A binder to this site on a histidine kinase from Peribacillus deserti faced a mixed chemical problem. Short stretches of strand and their neighbouring loops placed phenylalanine, leucine and isoleucine side chains among small hydroxyl-bearing residues and acidic groups. Covering nonpolar surface is generally favourable, but any polar group stripped of water along with it needs a new partner.

The target sequence, possibly a single domain of the protein, was: MNNKLFIIISIFLVLTGGCTDKTVIHKRDTDYSSVEPHTLSGKEKNLLQLTTIEPSELLVYNVHLIKEHKVNVKVDYYKNKELKQTFINMTSSLKKGDSLISAGFDNLPGDPQNKRIWFAAMGGAKGSTVESMDINKGTASSIISINDKKELLHDKYTVIGVYIQNSFETDLHTVTLENEHSLDTILKENENVYMISFRIKGS

The starting binder was a nanobody (VHH) with the sequence: DVQLVESGGGVVQPGGSLRLSCVASGYTSGIILVGWYRQAPGKEREKVAHITNRGGTAYADSAKGRFTISRDESKNTVYLQMNSLRPEDTAAYYCRAIDQFKAEPYWGQGTLVTVSS

Here is the predicted structure of the unmutated complex.
């Protein structure tokens, strides 16, 4: 008697709900691969202090994969918007699910130019590179990281962290890491820029 | 928004000391650098020192060895300890903060420092 109308309304609402329910079409953690910052707990910090040397800068991320993939992390150094060197370019396999990755640097003890050793680690692999260039280190530095979960697309780099370092007279210029325009602004407005980026490699 | 309020200025003889304070209030979690600037009468404003949210410090040549910038995170306060003051240090001193989420810096109202015999 009235079931026809309810069925039609239900079907129509499902179709319109799927199409018109705004941007709140459900993206759940299990539906896509992602990266987000991992804040170290007090125990994790204490464990690091019990090791031999704590790095000068350490960024840690949780990577969630919906399936096993090869992944890549890069650390690129830009001076005055020009790419000067890639310090890290490391590929590894990560299993389906959650994995921690890290990147950062430490200073070489006693080095008069404060040369850095840059590193990244993921999936049991670790890579490192000592700065080979005479980098005029600024007197002000800051780090800009993604502040929330970002969806990972295949074969597209996501910049997950940026370290900037400027001379005394040049302000640190930061913006939220959102898009290529934000990155271009960071590159234009800062003297030394180190970009940490992450990619899921194809198939 | 963030408000910056300086204090600690005054009149002192050459060779004396003052400690300036800059108290930050409001939404301060985005601040990545706090600096001290000064402006003498008839001169352009110049940077004196800064401190970053990671504790790195730097100084203008005129301040090195005499001034020390420091931070008390529990009070949201940045200090400038000024020792061995000279007449040329006479200026209005301003606190400035850079916020990672804002295009424009925050400025305080300034505090006067006079070094005279």
């Amino acid at each position: 008697m009235n079931n026809k109308l309810f069925i039609i309304i239900s079907i129509f609402l499902v179709l319109t709900g799927g199409c018109t329910d705004k941007t709140v079409i459900h993206k759940r953690d299990t539906d896509y691969s992602s990266v987000e910052p991992h804040t170290l707990s007090g125990k994790e910090k204490n464990l690091l202090q019990l090791t031999t040397i704590e790095p000068s800068e350490l960024l840690v991320y949780n990577v969630h994969l919906i399936k096993e993939h090869k992944v890549n992390v890069k650390v690129d150094y830009y001076k005055n918007k020009e790419l000067k060197q890639t310090f890290i370019n490391m590929t590894s396999s990560l299993k389906k699910g959650d994995s921690l990755i890290s990147a950062g640097f430490d200073n070489l003890p006693g080095d008069p130019q404060n040369k850095r050793i840059w590193f990244a680690a993921m999936g049991g692999a670790k890579g490192s590179t000592v700065e080979s260039m005479d980098i005029n280190k600024g007197t002000a530095s800051s780090i800009i990281s993604i502040n929330d979960k970002k969806e990972l697309l295949h074969d597209k780099y996501t910049v997950i962290g940026v370290y900037i370092q400027n001379s005394f007279e040049t302000d640190l210029h930061t913006v939220t890491l959102e898009n290529e325009h934000s990155l271009d602004t960071i590159l234009k407005e800062n003297e030394n820029v180190y970009m940490i980026s992450f990619r899921i490699k194809g198939s | 928004d963030v408000q910056l309020v300086e204090s600690g200025g005054g009149v002192v003889q050459p060779g004396g000391s003052l400690r300036l304070s800059c108290v930050a209030s409001g939404y301060t979690s985005g601040i990545i650098l706090v600096g001290w600037y000064r402006q003498a009468p008839g001169k352009e404003r110049e940077k004196v020192a800064h401190i970053t949210n990671r504790g790195g410090t730097a100084y203008a040549d005129s301040a090195k060895g005499r001034f020390t910038i420091s931070r008390d995170e529990s009070k949201n306060t940045v200090y400038l300890q000024m020792n061995s003051l000279r007449p040329e240090d006479t200026a209005a001193y301003y606190c400035r903060a850079i916020d990672q989420f804002k295009a424009e810096p925050y400025w305080g109202q300034g505090t006067l420092v006079t070094v005279s015999s």

All structures and binding outcomes described here were computed, and no experimental measurement stood behind them. Residues were numbered sequentially along each chain, without an antibody numbering scheme.

In the starting model, binder CDR1 lay against target L172, while CDR2 and nearby framework residues met target E57, T139, A140, I143 and F168. CDR3 reached target D171 and T174. Each trial changed the best design so far, initially this starting nanobody, and was judged against it.

In trial 1, H50L with Q100T could be thought of as a large downgrade to predicted binding. Binder H50, in CDR2, had hydrogen-bonded to the backbone of target T139 and rested against A140 and F168. Binder Q100, in CDR3, had bonded through its own backbone to target T174. The variant could not be placed reliably. Leucine lacks the hydrogen-bonding atoms of histidine, but this trial alone could not apportion the loss.

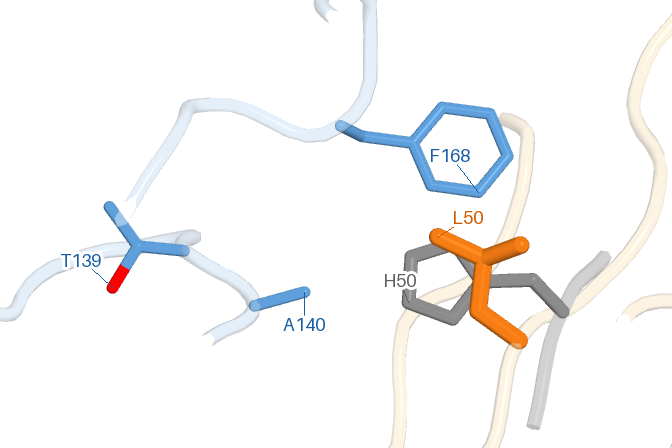
The H50L change beside target T139, A140 and F168, with the old side chain in gray, the new one in orange and target residues in blue. In every panel, a dashed line is a polar contact in that particular model; some don't hold up in repeat predictions, and the text doesn't count them.

Trial 2 introduced T52S, which, put simply, was predicted to make the binder stick less tightly. Binder T52, in CDR2, had touched target A140, and no dependable pose emerged with serine. Serine keeps the hydroxyl of threonine but lacks its methyl group, suggesting that this group contributed to packing or to local shape.

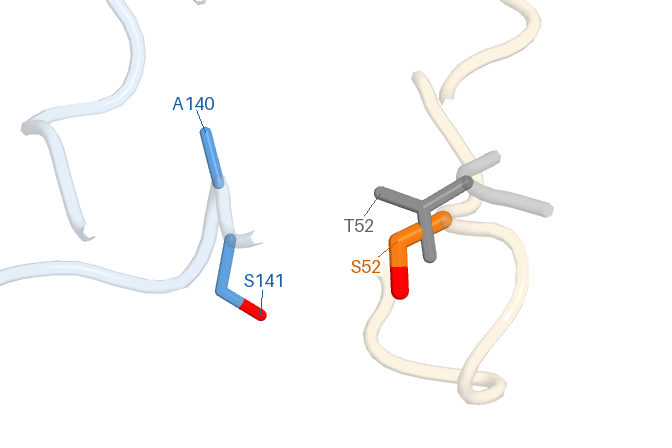
The T52S change beside target A140 and S141.

In trial 3, predicted binding under H50L alone was severely impaired. The position of the variant was uncertain, but the result showed that this change could do great harm without Q100T. Histidine had supplied both a flat ring against target A140 and F168 and a hydrogen bond to the T139 backbone. A branched hydrocarbon probably could not replace that combination.

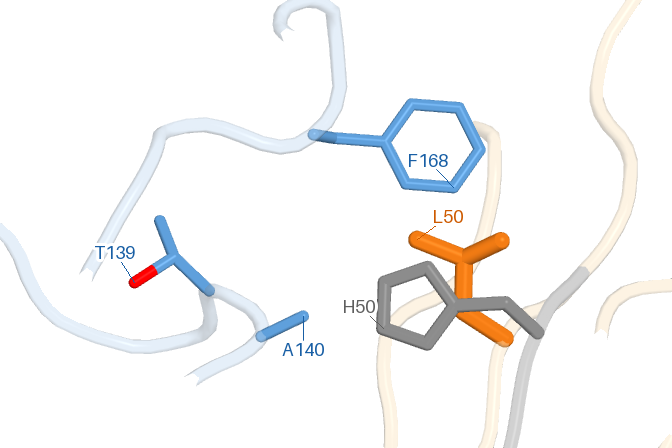
The H50L change with target T139, A140 and F168.

The summary for T57S with A58S, in trial 4, was a major predicted setback. Of these CDR2 residues, T57 had made no steady target contact, whereas A58 had nestled against target T139 and F168. No reliable complex was obtained. An added hydroxyl at position 58 may have fitted poorly beside the aromatic ring, although an effect of T57S on the shape of CDR2 could not be excluded.

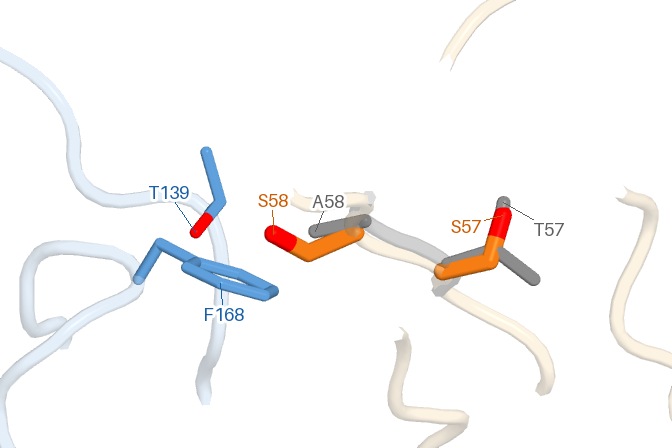
The A58S and T57S changes, laid onto the earlier design's pose, beside target T139 and F168.

In trial 5, Q100L amounted to a steep downgrade to computed binding. Binder Q100 had engaged target T174 through its backbone, which leucine could in principle also do. The old contact therefore did not explain the loss, and the variant gave no trustworthy pose from which to read new ones.

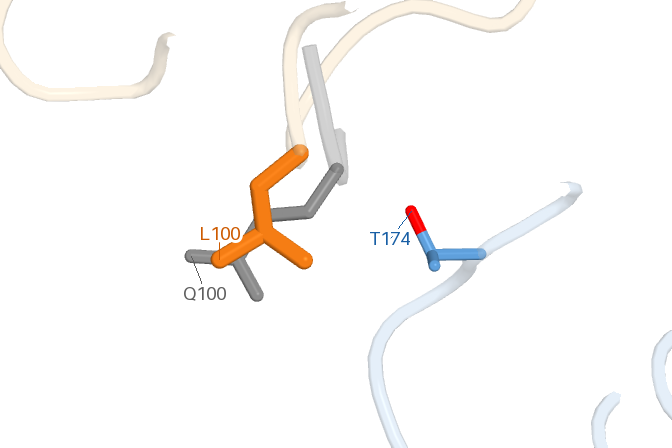
The Q100L change beside target T174.

Trial 6 combined R54N and Q100Y, which in plain terms made the modelled binder stick far less tightly. Binder R54, in CDR2, had formed a salt bridge with target E57 and lain against E57 and I143. Asparagine removed the positive charge and much of the reach, while tyrosine put a bulky ring into CDR3. The binding geometry was unresolved, and either change could have been responsible.

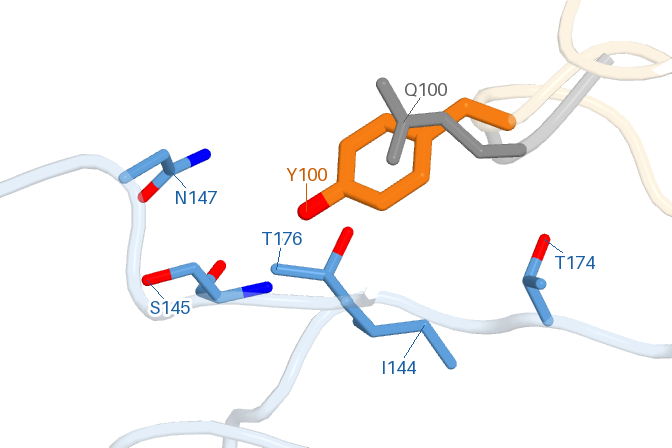
The Q100Y change, laid onto the earlier design's pose, near target I144, S145, N147, T174 and T176.

In trial 7, computed binding under R96W was greatly impaired. Binder R96, at the base of CDR3, had formed a salt bridge with target D171. The variant had no well-defined placement. Tryptophan is large, rigid and uncharged, so it probably deprived the carboxylate of its partner and may also have crowded the site.

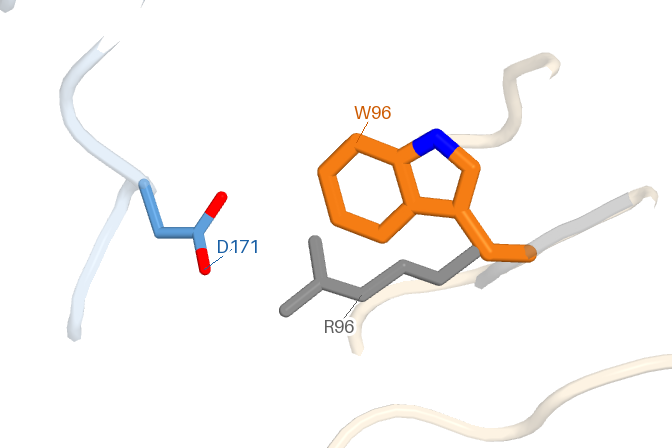
The R96W change, laid onto the earlier design's pose, beside target D171.

For I32E with T52S, in trial 8, the summary was a large setback in predicted binding. Binder I32, in CDR1, had leaned on target L172, and binder T52 on target A140. New contacts could not be assigned. Because T52S alone had been less damaging, I32E appeared to add a penalty, plausibly by setting a charge against leucine. The starting nanobody remained the best design so far.

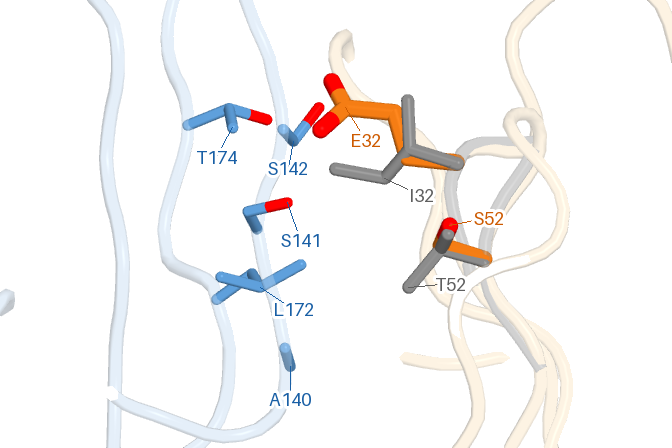
The I32E and T52S changes, laid onto the earlier design's pose, with target A140, S141, S142, L172 and T174.

In trial 9, R54S could be regarded as neutral for predicted binding. Serine replaced the salt bridge to target E57 with a hydrogen bond and gave up the packing of arginine. Elsewhere, binder I32 gained contact with target S142, and binder Q100 with target I144. Binder I98 moved from target D171 to L172, and binder T52 left target A140. The retained polar link and these adjustments may have offset the lost charge. The change was not kept.

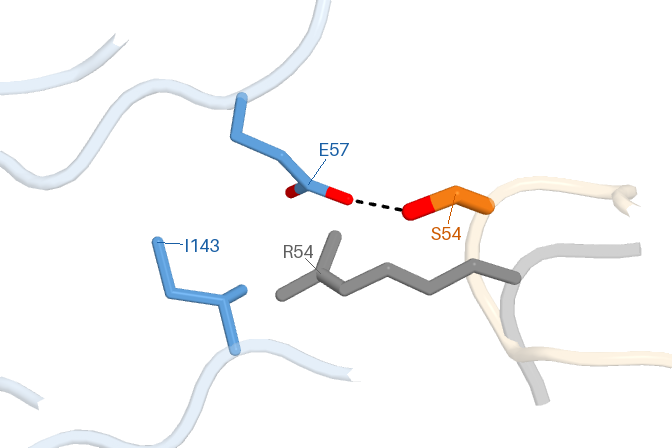
The R54S change beside target E57 and I143.

Trial 10 introduced I98T, which, put simply, was predicted to make the binder stick more tightly. Binder I98, in CDR3, had pressed a hydrocarbon side chain against target D171. Threonine kept that contact, added a hydrogen bond to D171 and also touched target L172. Its similar branched shape, now bearing a hydroxyl, probably suited the acidic neighbour better. Binder R96 also gained packing against D171, although binder H50 and R54 lost theirs against target A140 and I143, respectively. I98T was carried forward.

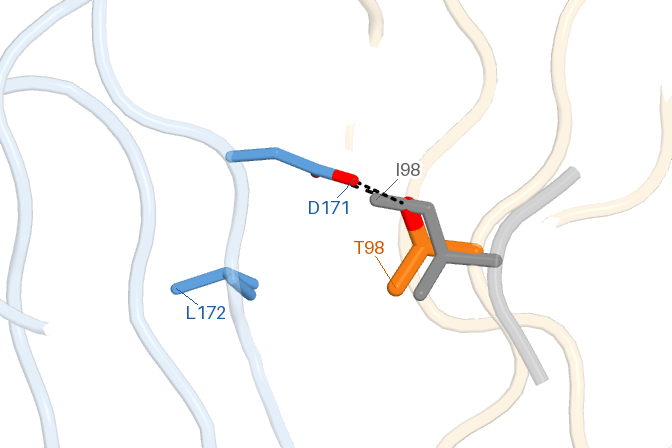
The I98T change beside target D171 and L172.

In trial 11, modelled binding under N53I was sharply impaired. Binder N53 had held no steady contact with the target, and the variant could not be positioned with confidence, so the contacts offered no explanation. Asparagine accommodates turn geometries that isoleucine disfavours, making distortion of CDR2 one possibility.

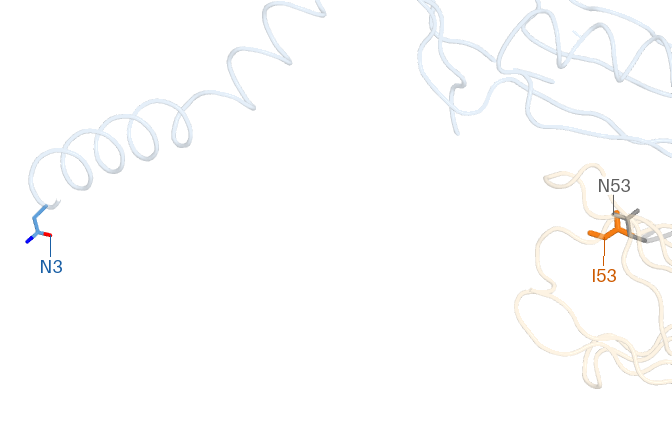
The N53I change near target N3.

Trial 12 returned to Q100L, now in the design carrying I98T, and the summary was again a major predicted setback. The backbone of binder Q100 had still bonded to target T174, and leucine again yielded no reliable pose. The same result in two backgrounds suggested that glutamine mattered beyond that bond, perhaps through its polarity or its influence on CDR3 conformation.

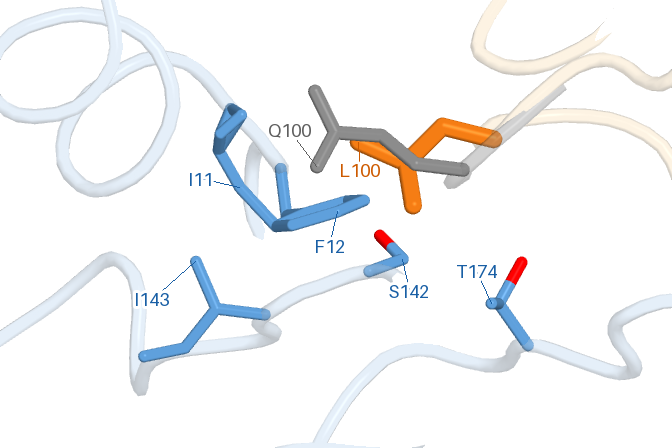
The Q100L change with target I11, F12, S142, I143 and T174.

In trial 13, R54L could be viewed as a downgrade to predicted binding. The salt bridge to target E57 gave way to packing against E57, S141 and S142. Binder I32 also gained contact with target S142 and T174, and binder H50 regained target A140, yet the added packing did not compensate. Given that serine had been tolerated earlier, the likely cost was leaving the E57 carboxylate beside a residue unable to hydrogen-bond to it.

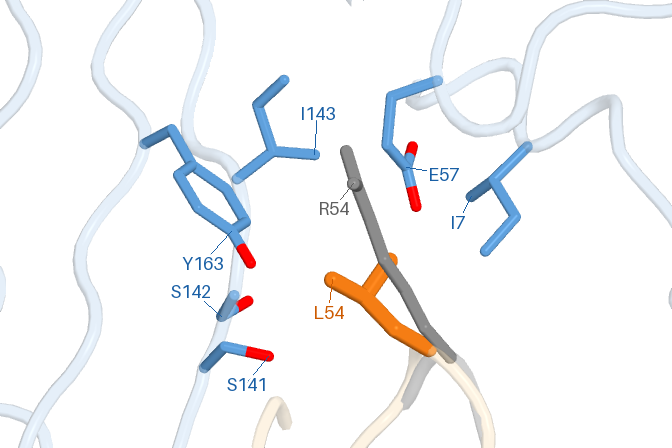
The R54L change, with the old binder laid onto the new pose, near target E57, S141, S142 and I143.

Trial 14 paired R54V with F101N, which, simply stated, left the binder expected to stick much less tightly. Binder R54 had been paired with target E57, while binder F101, in CDR3, had only grazed target T174 and T176. No credible pose was found. Valine, like leucine, offered E57 no polar partner, but removal of the aromatic ring may also have contributed.

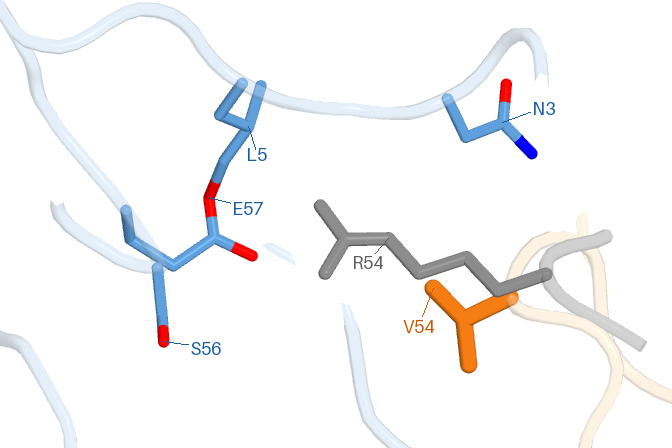
The R54V change, laid onto the earlier design's pose, near target N3, L5, S56 and E57.

In trial 15, predicted binding under R54K with E104D was improved. Lysine maintained the salt bridge to target E57, and binder position 104, in CDR3, made no steady target contact before or after. Both changes conserved charge while trimming the side chain. The contacts did not account for the gain, and neither change could be credited alone. Both were carried forward with I98T.

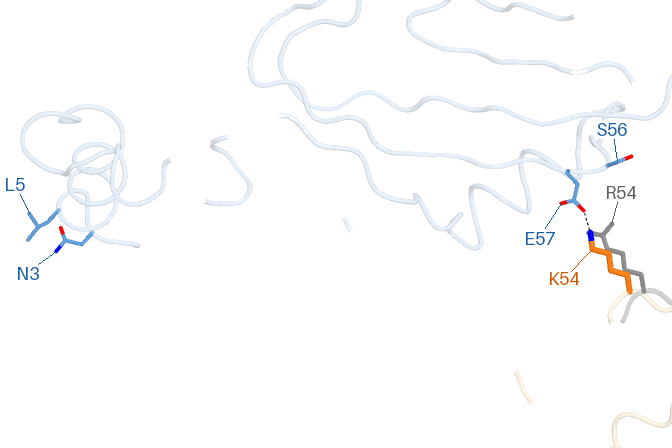
The R54K change near target N3, L5, S56 and E57.

The summary for D99L, in trial 16, was an improvement in computed binding. Binder D99, in CDR3, had made a backbone hydrogen bond to target T174, which leucine merely brushed. Binder Q100 also lost its backbone bond to T174, and binder T98 lost contact with target L172. In exchange, binder F101 formed a backbone bond to T174 and settled against target I144 and T174. The benefit thus seemed indirect, arising from a loop adjustment that seated the phenylalanine. D99L joined the best design so far.

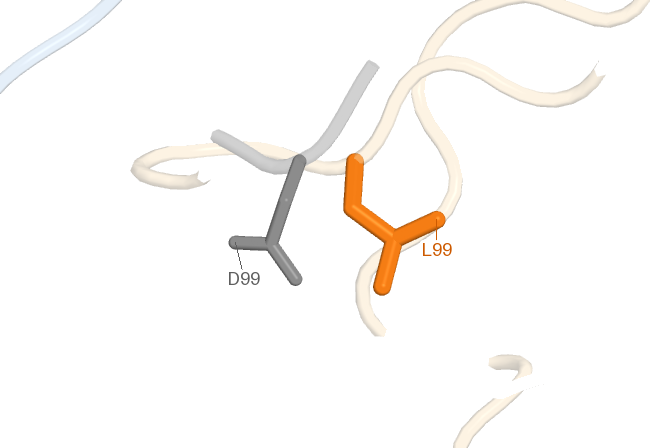
The D99L change, with no target residue close enough to be drawn.

In trial 17, F101L could be thought of as neutral for modelled binding. Binder F101 had covered target I144, T174, V175 and T176. Leucine retained the backbone bond to T174 and packing against T174 and V175, while binder Q100 gained a hydrogen bond to target S142. A smaller hydrophobic residue apparently sufficed, perhaps helped by the new bond. The best design so far kept F101.

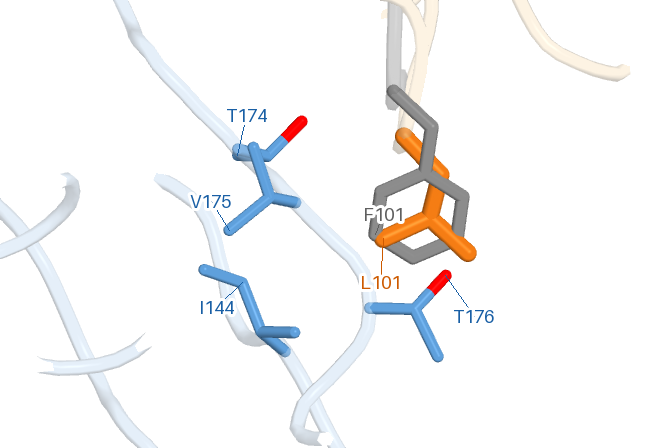
The F101L change beside target I144, T174, V175 and T176.

Trial 18 combined G56V and A58G, which, put simply, were predicted to make the binder stick more tightly. Binder G56 had made no steady contact, whereas valine reached target T139. Binder A58 had sat against target T139 and F168, which glycine only skimmed. Nonpolar bulk thus shifted along CDR2, possibly fitting T139 better while leaving room near F168. The two changes were not tested separately, and both were kept.

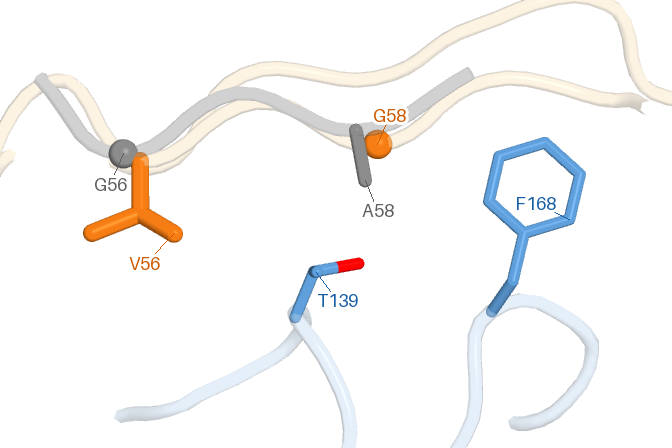
The A58G and G56V changes beside target T139 and F168.

The best design overall carried R54K, G56V, A58G, I98T, D99L and E104D. It was predicted to bind far better than the starting nanobody, and its interface was modelled with confidence.

Its sequence was: DVQLVESGGGVVQPGGSLRLSCVASGYTSGIILVGWYRQAPGKEREKVAHITNKGVTGYADSAKGRFTISRDESKNTVYLQMNSLRPEDTAAYYCRATLQFKADPYWGQGTLVTVSS

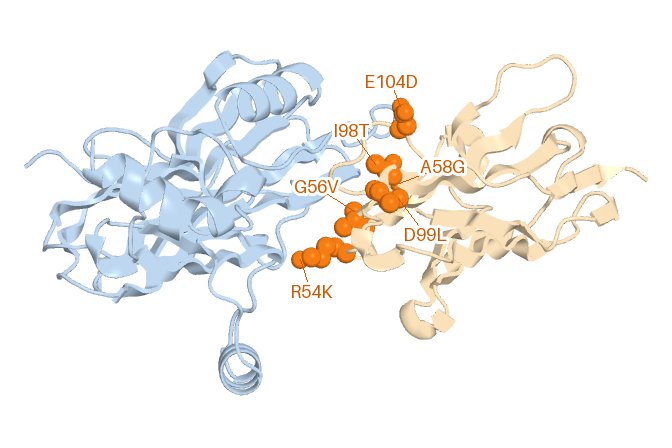
The whole final complex, with the target in pale blue, the binder in pale orange and side chains that differ from the start as orange spheres.

Taken together, the predictions favoured polar partners for the target's acidic residues. Target D171 was best served by a positive charge at binder R96 and a hydroxyl at binder T98. Opposite target E57, binder position 54 accepted arginine, lysine or a hydrogen-bonding serine. Around target T139, A140 and F168, the preferred design combined the ring and hydrogen bonds of binder H50 with valine at 56 and glycine at 58. Binder framework residues K47 and A60 also lay against F168, with K47 bonding to its backbone, although neither was varied.

On the nonpolar surfaces, the favoured design kept binder I32 and L33 against target L172 and seated binder F101 across target I144 and T174 to T176, with leucine a tolerated substitute at 101. It also kept binder Q100, which finally hydrogen-bonded to the backbone of target I143. The predictions disfavoured leucine at binder positions 50, 54 and 100, tryptophan at 96, serine at 52, isoleucine at 53 and, probably, a negative charge at 32. They also argued against treating a side chain with no steady target contact as free to change, since replacing one could still decide how the design fared.